Side-chain replacements in a nanobody designed against a VRR-NUC domain-containing protein

A phenylalanine on a β-strand, with helices nearby, marked the site considered here on the target, the VRR-NUC domain-containing protein of Phascolarctobacterium faecium. Every structure, and every gain, loss or absence of change, was computed rather than measured.

Target sequence: MERTEKDVERYLCKRVKELGGKAYKFVSPGNAGVPDRVIIIPVQTDLGIGLTYFAEVKKPGELPRPLQKVVMRQMAHKGANVFTVATYEDVDDACEDMKKDRRDIEVAVRYAEKRGVL

Starting nanobody (VHH) sequence: QVQLVESGGGSVQAGGSLRLSCAASGSNISNLKMGWFRQAPGKEREGVAALYVLTDSTYYADSVKGRFTVSLDNAKNTVYLQMNSLKPEDTALYYCAADRGFIGGLLDPDSVDYWGQGTQVTVSA

In silico complex, binder last:
């Protein structure tokens, strides 16, 4: 049985929860083209910082529509982290990528603390 | 898996231009951050430019801002580095690279997940 968009979205939510995060439905009334989910991932520092992502979920073989790409680019320009997933493999890869981001931020914060900037 | 195939290096006089290409193939290319490093003889690799495929967001090292432009051809999954106003200090082995992770910025050589083979750029005075 082929994976549906809903199957991929459920799998994303499951895998995000396994990371210690949460994936909420994201809606912005009046603003077409926003991503499907907002994801919060905790970062282990004394600063209480977390990472926020916006994920667009598609059926296998589909890409974001032009409006969705424009919106995601605008969000990224303002500092948002955005990604797209269409398969369970995409979800697994994105989760590894978020773990990498978390590690990178934790390293950067510790470095800044050593330099006395924080 | 992602594979990177690069081309376009060569020799040019100072003030000239070259364009490097890097074609990506594999799964989940849309979420990939692609970019370029360079390594001059006796120096460490340094990040030059990067592009996030999904959003076409671009990042540049200060030493190349205004001279180099990174761009994407989505149809071919190919990133280009247009190098203008070349200087002798731009002489280096240029590598296409790709990194996972969504945080913006230049690629970190210690974090790169995929490397190209390298192509030589030589700029004579």
């Amino acid at each position: 049985m082929e994976r549906t968009e809903k199957d991929v979205e459920r799998y994303l939510c499951k895998r995000v929860k396994e990371l210690g995060g949460k994936a909420y439905k994201f809606v912005s009334p009046g603003n077409a083209g926003v991503p499907d989910r907002v994801i919060i991932i905790p970062v282990q520092t004394d600063l209480g910082i977390g990472l926020t992502y916006f994920a667009e979920v598609k059926k296998p073989g589909e890409l974001p529509r032009p409006l969705q790409k424009v919106v995601m680019r605008q969000m990224a320009h303002k500092g948002a982290n955005v990604f797209t997933v269409a398969t369970y493999e995409d979800v697994d890869d994105a989760c590894e990528d978020m773990k990498k981001d978390r590690r990178d931020i934790e390293v950067a914060v510790r470095y800044a603390e050593k330099r006395g900037v924080l | 898996q992602v594979q990177l195939v690069e081309s376009g290096g060569g020799s040019v006089q100072a003030g000239g231009s070259l364009r490097l290409s890097c074609a990506a193939s594999g799964s989940n290319i849309s979420n990939l951050k692609m970019g370029w490093f360079r390594q001059a003889p006796g120096k460490e690799r340094e990040g030059v430019a990067a592009l996030y495929v999904l959003t076409d967001s671009t990042y540049y090292a200060d030493s190349v801002k205004g001279r180099f432009t990174v761009s994407l051809d989505n149809a071919k999954n190919t990133v280009y580095l247009q190098m203008n106003s070349l200087k002798p200090e731009d002489t280096a082995l240029y590598y296409c690279a790709a990194d996972r992770g969504f945080i913006g910025g230049l690629l970190d050589p210690d974090s790169v997940d995929y490397w190209g083979q390298g192509t030589q750029v030589t700029v004579s005075a």

Residues were numbered sequentially along each chain, not by an antibody scheme. All replacements were in the binder and were carried forward only if the candidate improved on the running best. This was initially the starting design, which could not be placed reliably on the target.

(1) R100K, I103Y and S111D, all in CDR3, were together predicted to impair binding. They exchanged one cation for another, introduced an aromatic ring and added an acid. The candidate's placement was also uncertain, so no contact explained the decline.

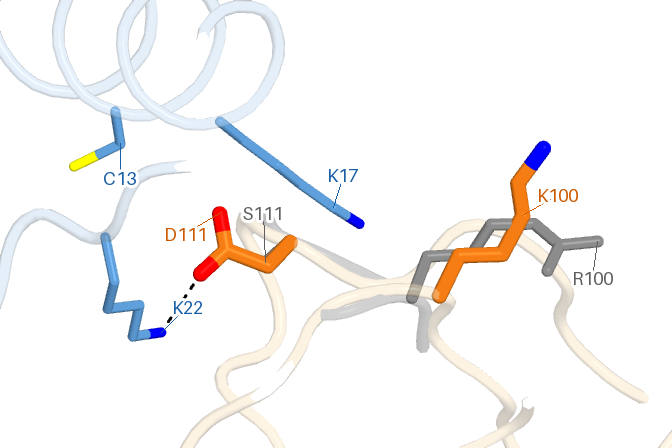
R100K and S111D near target C13, K17 and K22, with the old binder overlaid on the new pose; close-ups show old side chains in gray, new ones in orange and target residues in blue. The close-ups each come from a single predicted structure, whose polar contacts are dashed; a bond that most other predictions lack is treated as absent in the text.

(2) N28K in CDR1, T55F in CDR2 and G101L in CDR3 gave a poorer predicted binder. All three enlarged a side chain, and one removed a flexible glycine, but without a dependable pose their effects could not be traced.

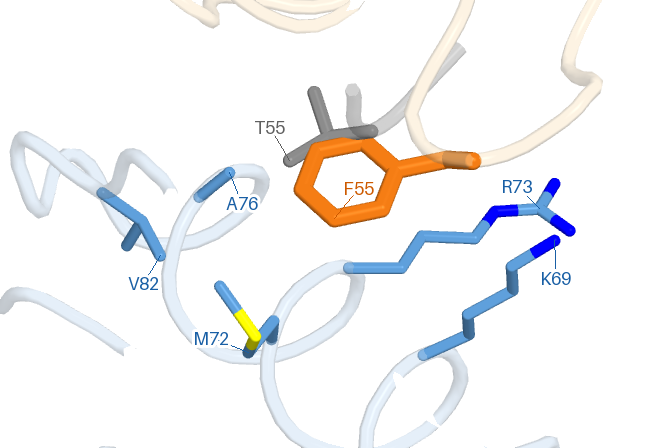
T55F beside target K69, M72, R73, A76 and V82.

(3) N28A in CDR1 with F102V in CDR3 was predicted to be deleterious. The binder lost an amide and an aromatic ring, and its orientation remained unresolved. Either loss could have been responsible.

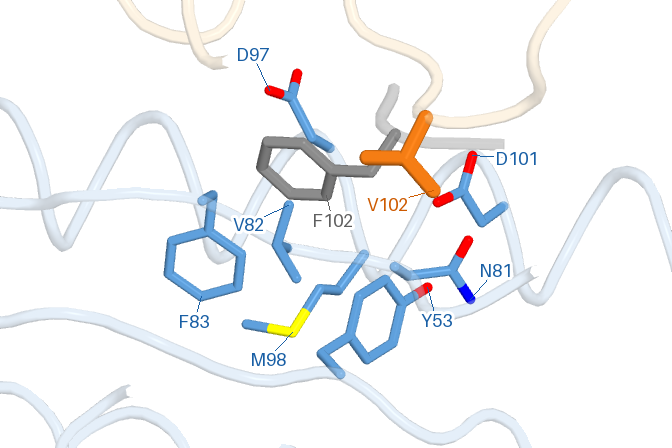
F102V among target Y53, N81, F83, D97 and M98.

(4) With N31Y alone, the nanobody was predicted to bind worse. A small amide apparently suited this CDR1 position better than a bulky phenol, although no reliable contacts showed why.

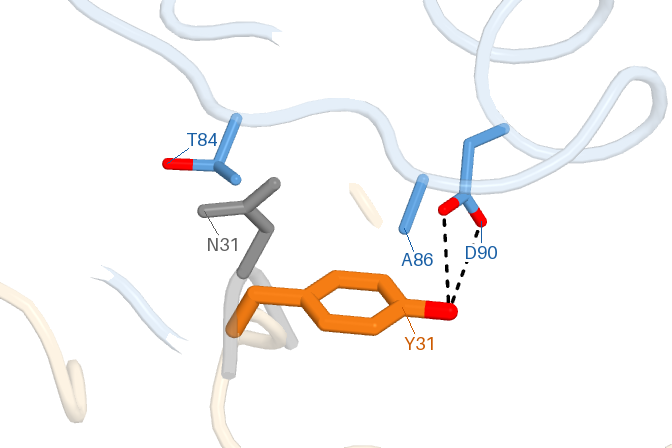
N31Y near target T84, A86 and D90, with the old binder overlaid on the new pose.

(5) T55Y in CDR2 was predicted to impair binding. The pose remained uncertain, but this candidate, unlike candidate 2, isolated an aromatic replacement at binder position 55 as unfavorable.

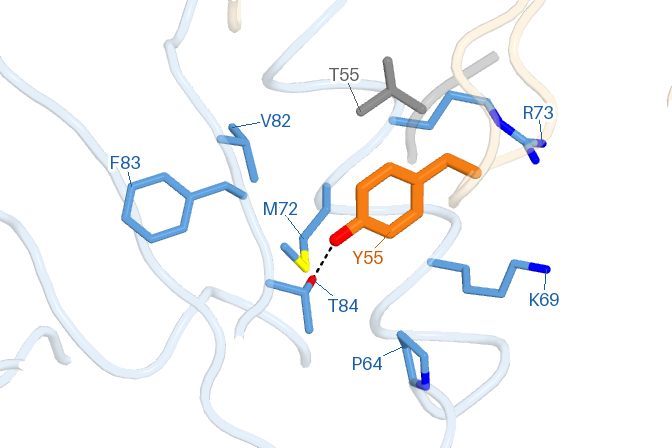
T55Y with target P64, K69, M72, R73 and V82.

(6) T55E produced a poorer predicted binder, again without a settled orientation. Since a flexible acid and a ring had both fared badly, the position may have preferred threonine's short, branched shape.

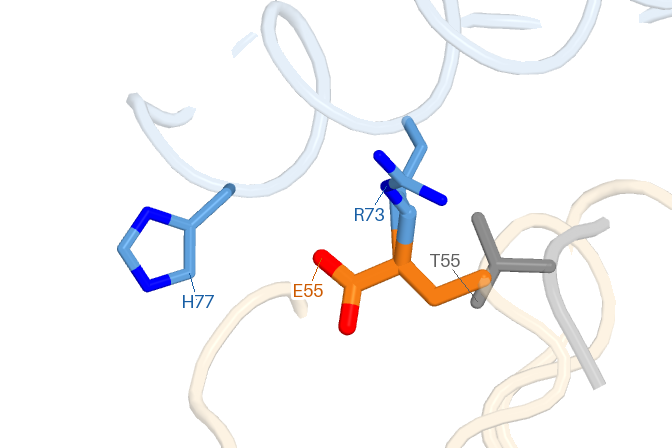
T55E near target R73 and H77, with the old binder overlaid on the new pose.

(7) D113N in CDR3 was predicted to be roughly neutral and was not retained. It removed a negative charge with little change in shape, and the asparagine made no persistent contact with the target.

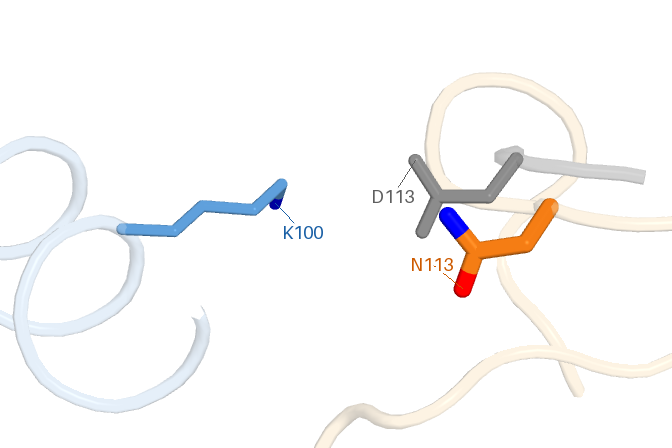
D113N shown with target K100.

(8) T55W was predicted to be deleterious. No trustworthy pose emerged, but the result fitted the inference that binder position 55 tolerated larger side chains poorly. The starting design remained the running best.

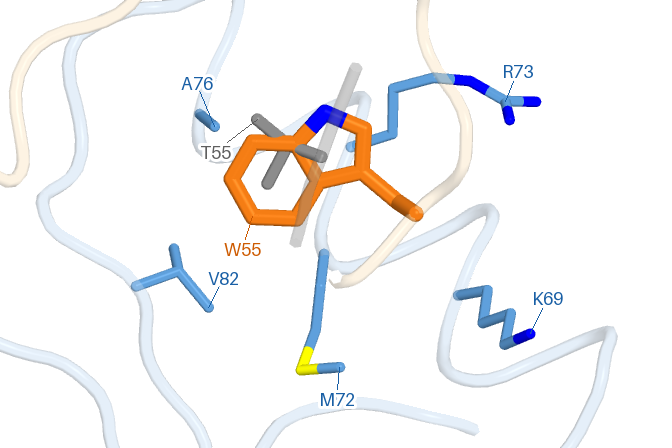
T55W beside target K69, M72, R73, A76 and V82.

(9) With I103R in CDR3, the modelled interface improved greatly, and a defined pose appeared. The arginine formed salt bridges with target D101 and D104 and lay against target D97, K100 and D101, while its backbone hydrogen-bonded to target D97. A long cationic side chain probably suited this acid-rich stretch, whose charges isoleucine could not complement. This candidate became the running best.

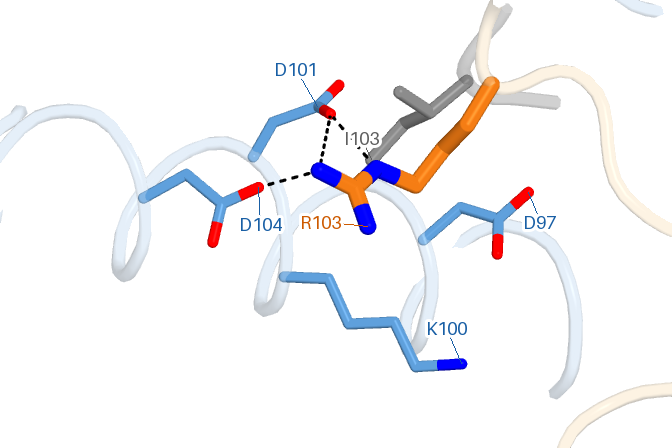
I103R with target D97, K100, D101 and D104, with the old binder overlaid on the new pose.

(10) Y52M and D56Y in CDR2, combined with R103Y in CDR3, were predicted to impair binding severely, and the defined pose was lost. In the running best, binder Y52 had hydrogen-bonded to the backbone of target V82, binder D56 had paired with target R73, and binder R103 had paired with two target aspartates. Removing both charged side chains was a plausible cause, but no replacement was isolated.

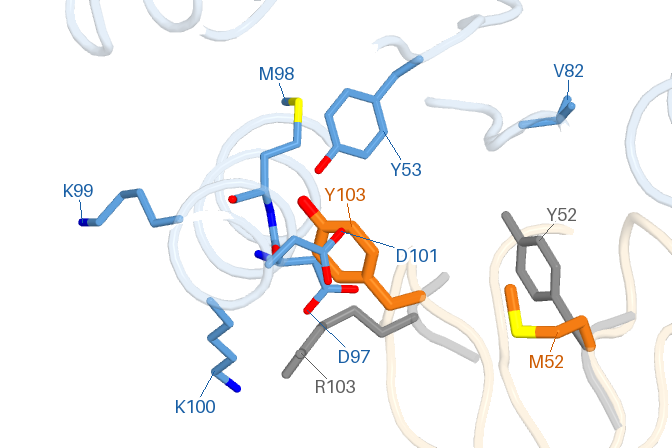
R103Y and Y52M near target Y53, V82, D97 and D101, with the candidate overlaid on the earlier pose.

(11) The candidate carrying T55V and S57D in CDR2 and S111K in CDR3 was predicted to bind worse. Binder V55 touched target M72 and R73, where threonine had touched R73 and A76. Both serines had only grazed the target, whereas binder D57 formed a salt bridge with target R73 and a hydrogen bond with H77, and binder K111 paired with target D104. The pose shifted, however: CDR1 exchanged contacts with target L63 and D90 for others with T84 and E89, and binder D56 no longer rested on target R73. Additional salt bridges thus did not ensure a better design.

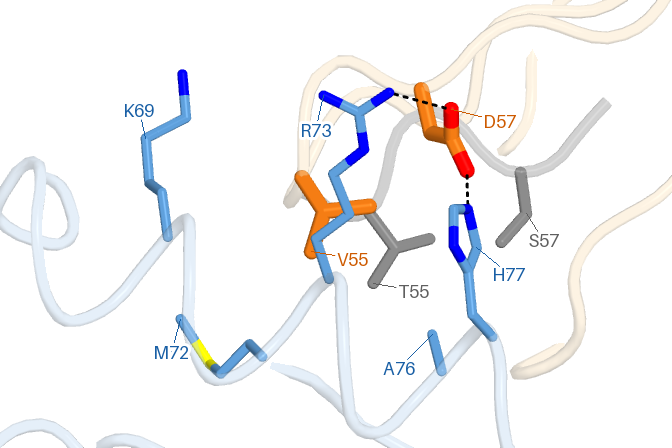
T55V and S57D facing target K69, M72, R73, A76 and H77.

(12) L32Y in CDR1, T55V in CDR2 and G104P in CDR3 yielded a much poorer predicted binder that could not be placed reliably. Binder T55 had touched target R73 and A76, but neither binder L32 nor G104 had made a steady contact. The bulkier tyrosine or rigid proline might have acted indirectly, by distorting a loop.

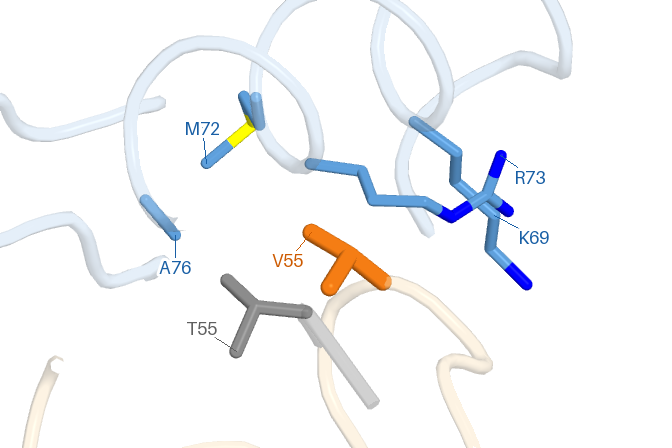
T55V near target K69, M72, R73 and A76.

(13) K33R in CDR1, with Y52F and S57D in CDR2, was predicted to be beneficial. Without its hydroxyl, binder residue 52 traded a hydrogen bond to the backbone of target V82 for packing against that valine. Binder S57 had merely brushed target A76, whereas D57 formed a salt bridge with target R73 and a hydrogen bond with H77, both natural partners for a carboxylate. Binder residue 33 had no stable contact in either form. Elsewhere, binder N31 moved from target D90 to F83 and T84, and packing on target L63 and A76 was lost. The contributions could not be separated, and all three replacements entered the running best.

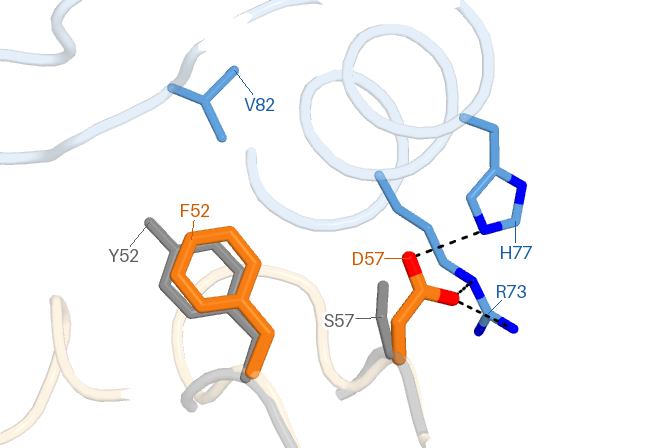
S57D and Y52F with target R73, H77 and V82, with the old binder overlaid on the new pose.

(14) T55V in CDR2 and D99Q in CDR3 were predicted to improve binding greatly. Valine kept threonine's contact with target R73 and added M72, plausibly because a methyl in place of the hydroxyl suited methionine while preserving the compact shape. Binder residue 99 lost its charge but made no lasting contact before or after. Binder N28 gained a hydrogen bond to target D90, and framework N74 reached target L63, while hydrogen bonds to target K69 and V82 and packing on D93 disappeared. T55V had also occurred in two poorer candidates and could not be credited alone. Both replacements were carried forward.

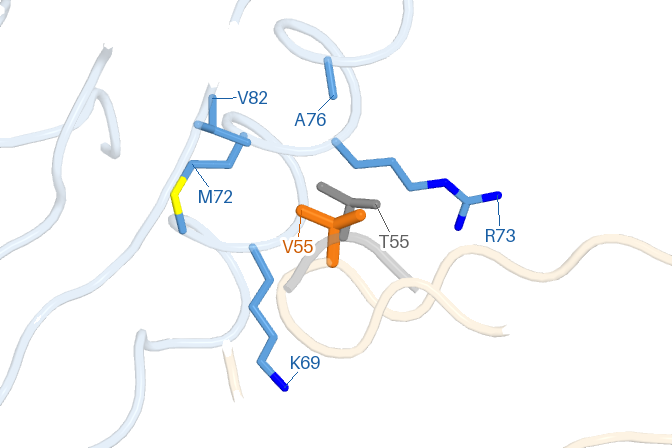
T55V with target K69, M72, R73, A76 and V82.

(15) With L54V and the reversion V55T, both in CDR2, the modelled interface deteriorated. Binder L54 had spanned target M72, V82, F83 and T84, but the shorter valine reached only M72 and T84. Binder T55 still touched target M72 and R73, and its backbone hydrogen-bonded to R73. Reduced nonpolar packing may have outweighed that bond and new contacts with target K69.

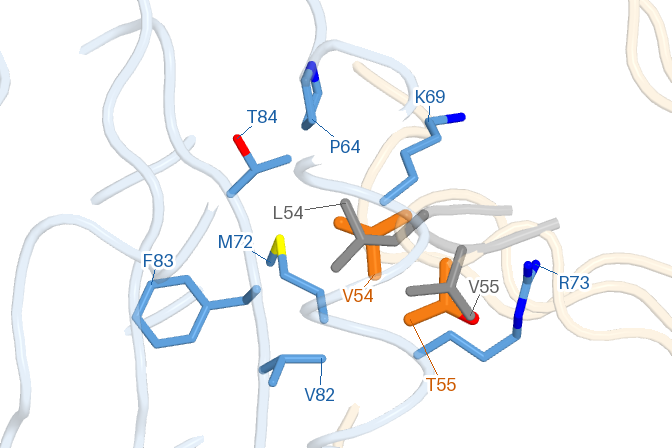
L54V and V55T among target K69, M72, R73, V82, F83 and T84.

(16) L54V in CDR2 with F102I in CDR3 was predicted to be strongly deleterious. Binder F102 had nestled among target Y53, N81, F83, D97 and M98, of which isoleucine retained only Y53 and N81. Binder V54 touched only target P64 and T84, and the salt bridges from binder D56 to target K69 and from binder R103 to target D101 were lost. The steeper decline than in candidate 15 suggested that the broad aromatic ring mattered, although F102I was not examined alone.

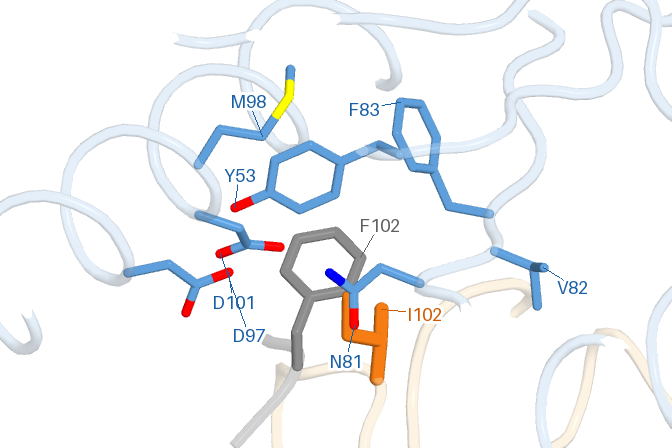
F102I among target Y53, N81, F83, D97, M98 and D101.

(17) After F52L and V53N in CDR2 and R103Y in CDR3, the nanobody was predicted to bind far worse. Binder residue 52 lost its packing on target V82, and binder residue 53 its marginal contact with target K69. Binder R103 had made a hydrogen bond to target N81 and a salt bridge with D101, but tyrosine only skimmed both. Loss of the positive charge probably contributed, in keeping with candidate 9.

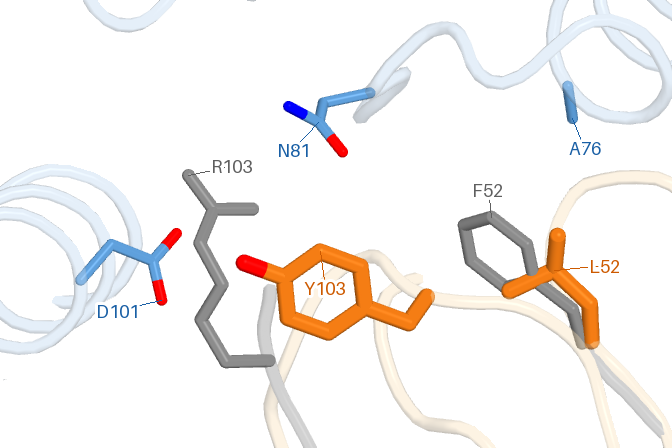
R103Y and F52L near target A76, N81 and D101, with the old binder overlaid on the new pose.

(18) L54Y and V55W in CDR2 made a far poorer predicted binder, with no dependable pose. The original aliphatic pair had covered target M72, R73 and V82 to T84. Two adjacent large rings may have overcrowded this surface, consistent with the earlier bulky replacements at binder position 55.

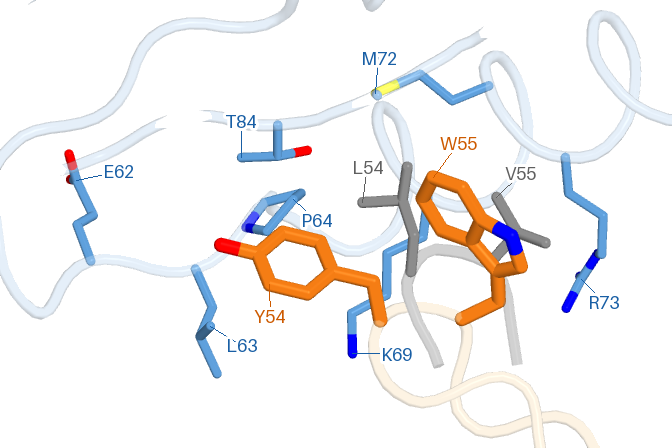
L54Y and V55W near target L63, P64, K69, M72, R73 and T84.

The best design overall was candidate 14, carrying K33R, Y52F, T55V, S57D, D99Q and I103R. It was predicted to bind far better than the starting nanobody, and its interface was modelled with confidence.

Final sequence: QVQLVESGGGSVQAGGSLRLSCAASGSNISNLRMGWFRQAPGKEREGVAALFVLVDDTYYADSVKGRFTVSLDNAKNTVYLQMNSLKPEDTALYYCAAQRGFRGGLLDPDSVDYWGQGTQVTVSA

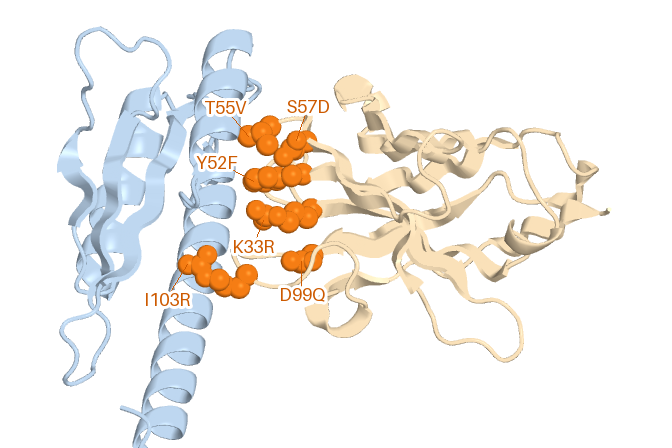
The whole final complex, with the target in pale blue, the binder in pale orange and side chains differing from the start as orange spheres.

The predictions favored a nonpolar center flanked by complementary charges. At the center, binder F52, L54 and V55 together covered target M72 and the V82 to T84 strand, while aromatic F102 lay among target Y53, F83 and M98. On the acidic flank, binder R100 and R103 paired with target D97 and D101, and arginine at 103 was the only replacement predicted to help on its own. On the basic flank, binder D56 and D57 met target K69, R73 and H77. The small amides of binder N28 and N31 added hydrogen bonds to target D90 and the backbone of T84.

The predictions disfavored larger side chains at binder position 55 and tyrosine at 31. On the less direct evidence of combined replacements, they also argued against shortening binder L54 or making it a tyrosine, removing the ring of F102, placing proline at 104, or giving up the charges of D56 and R103.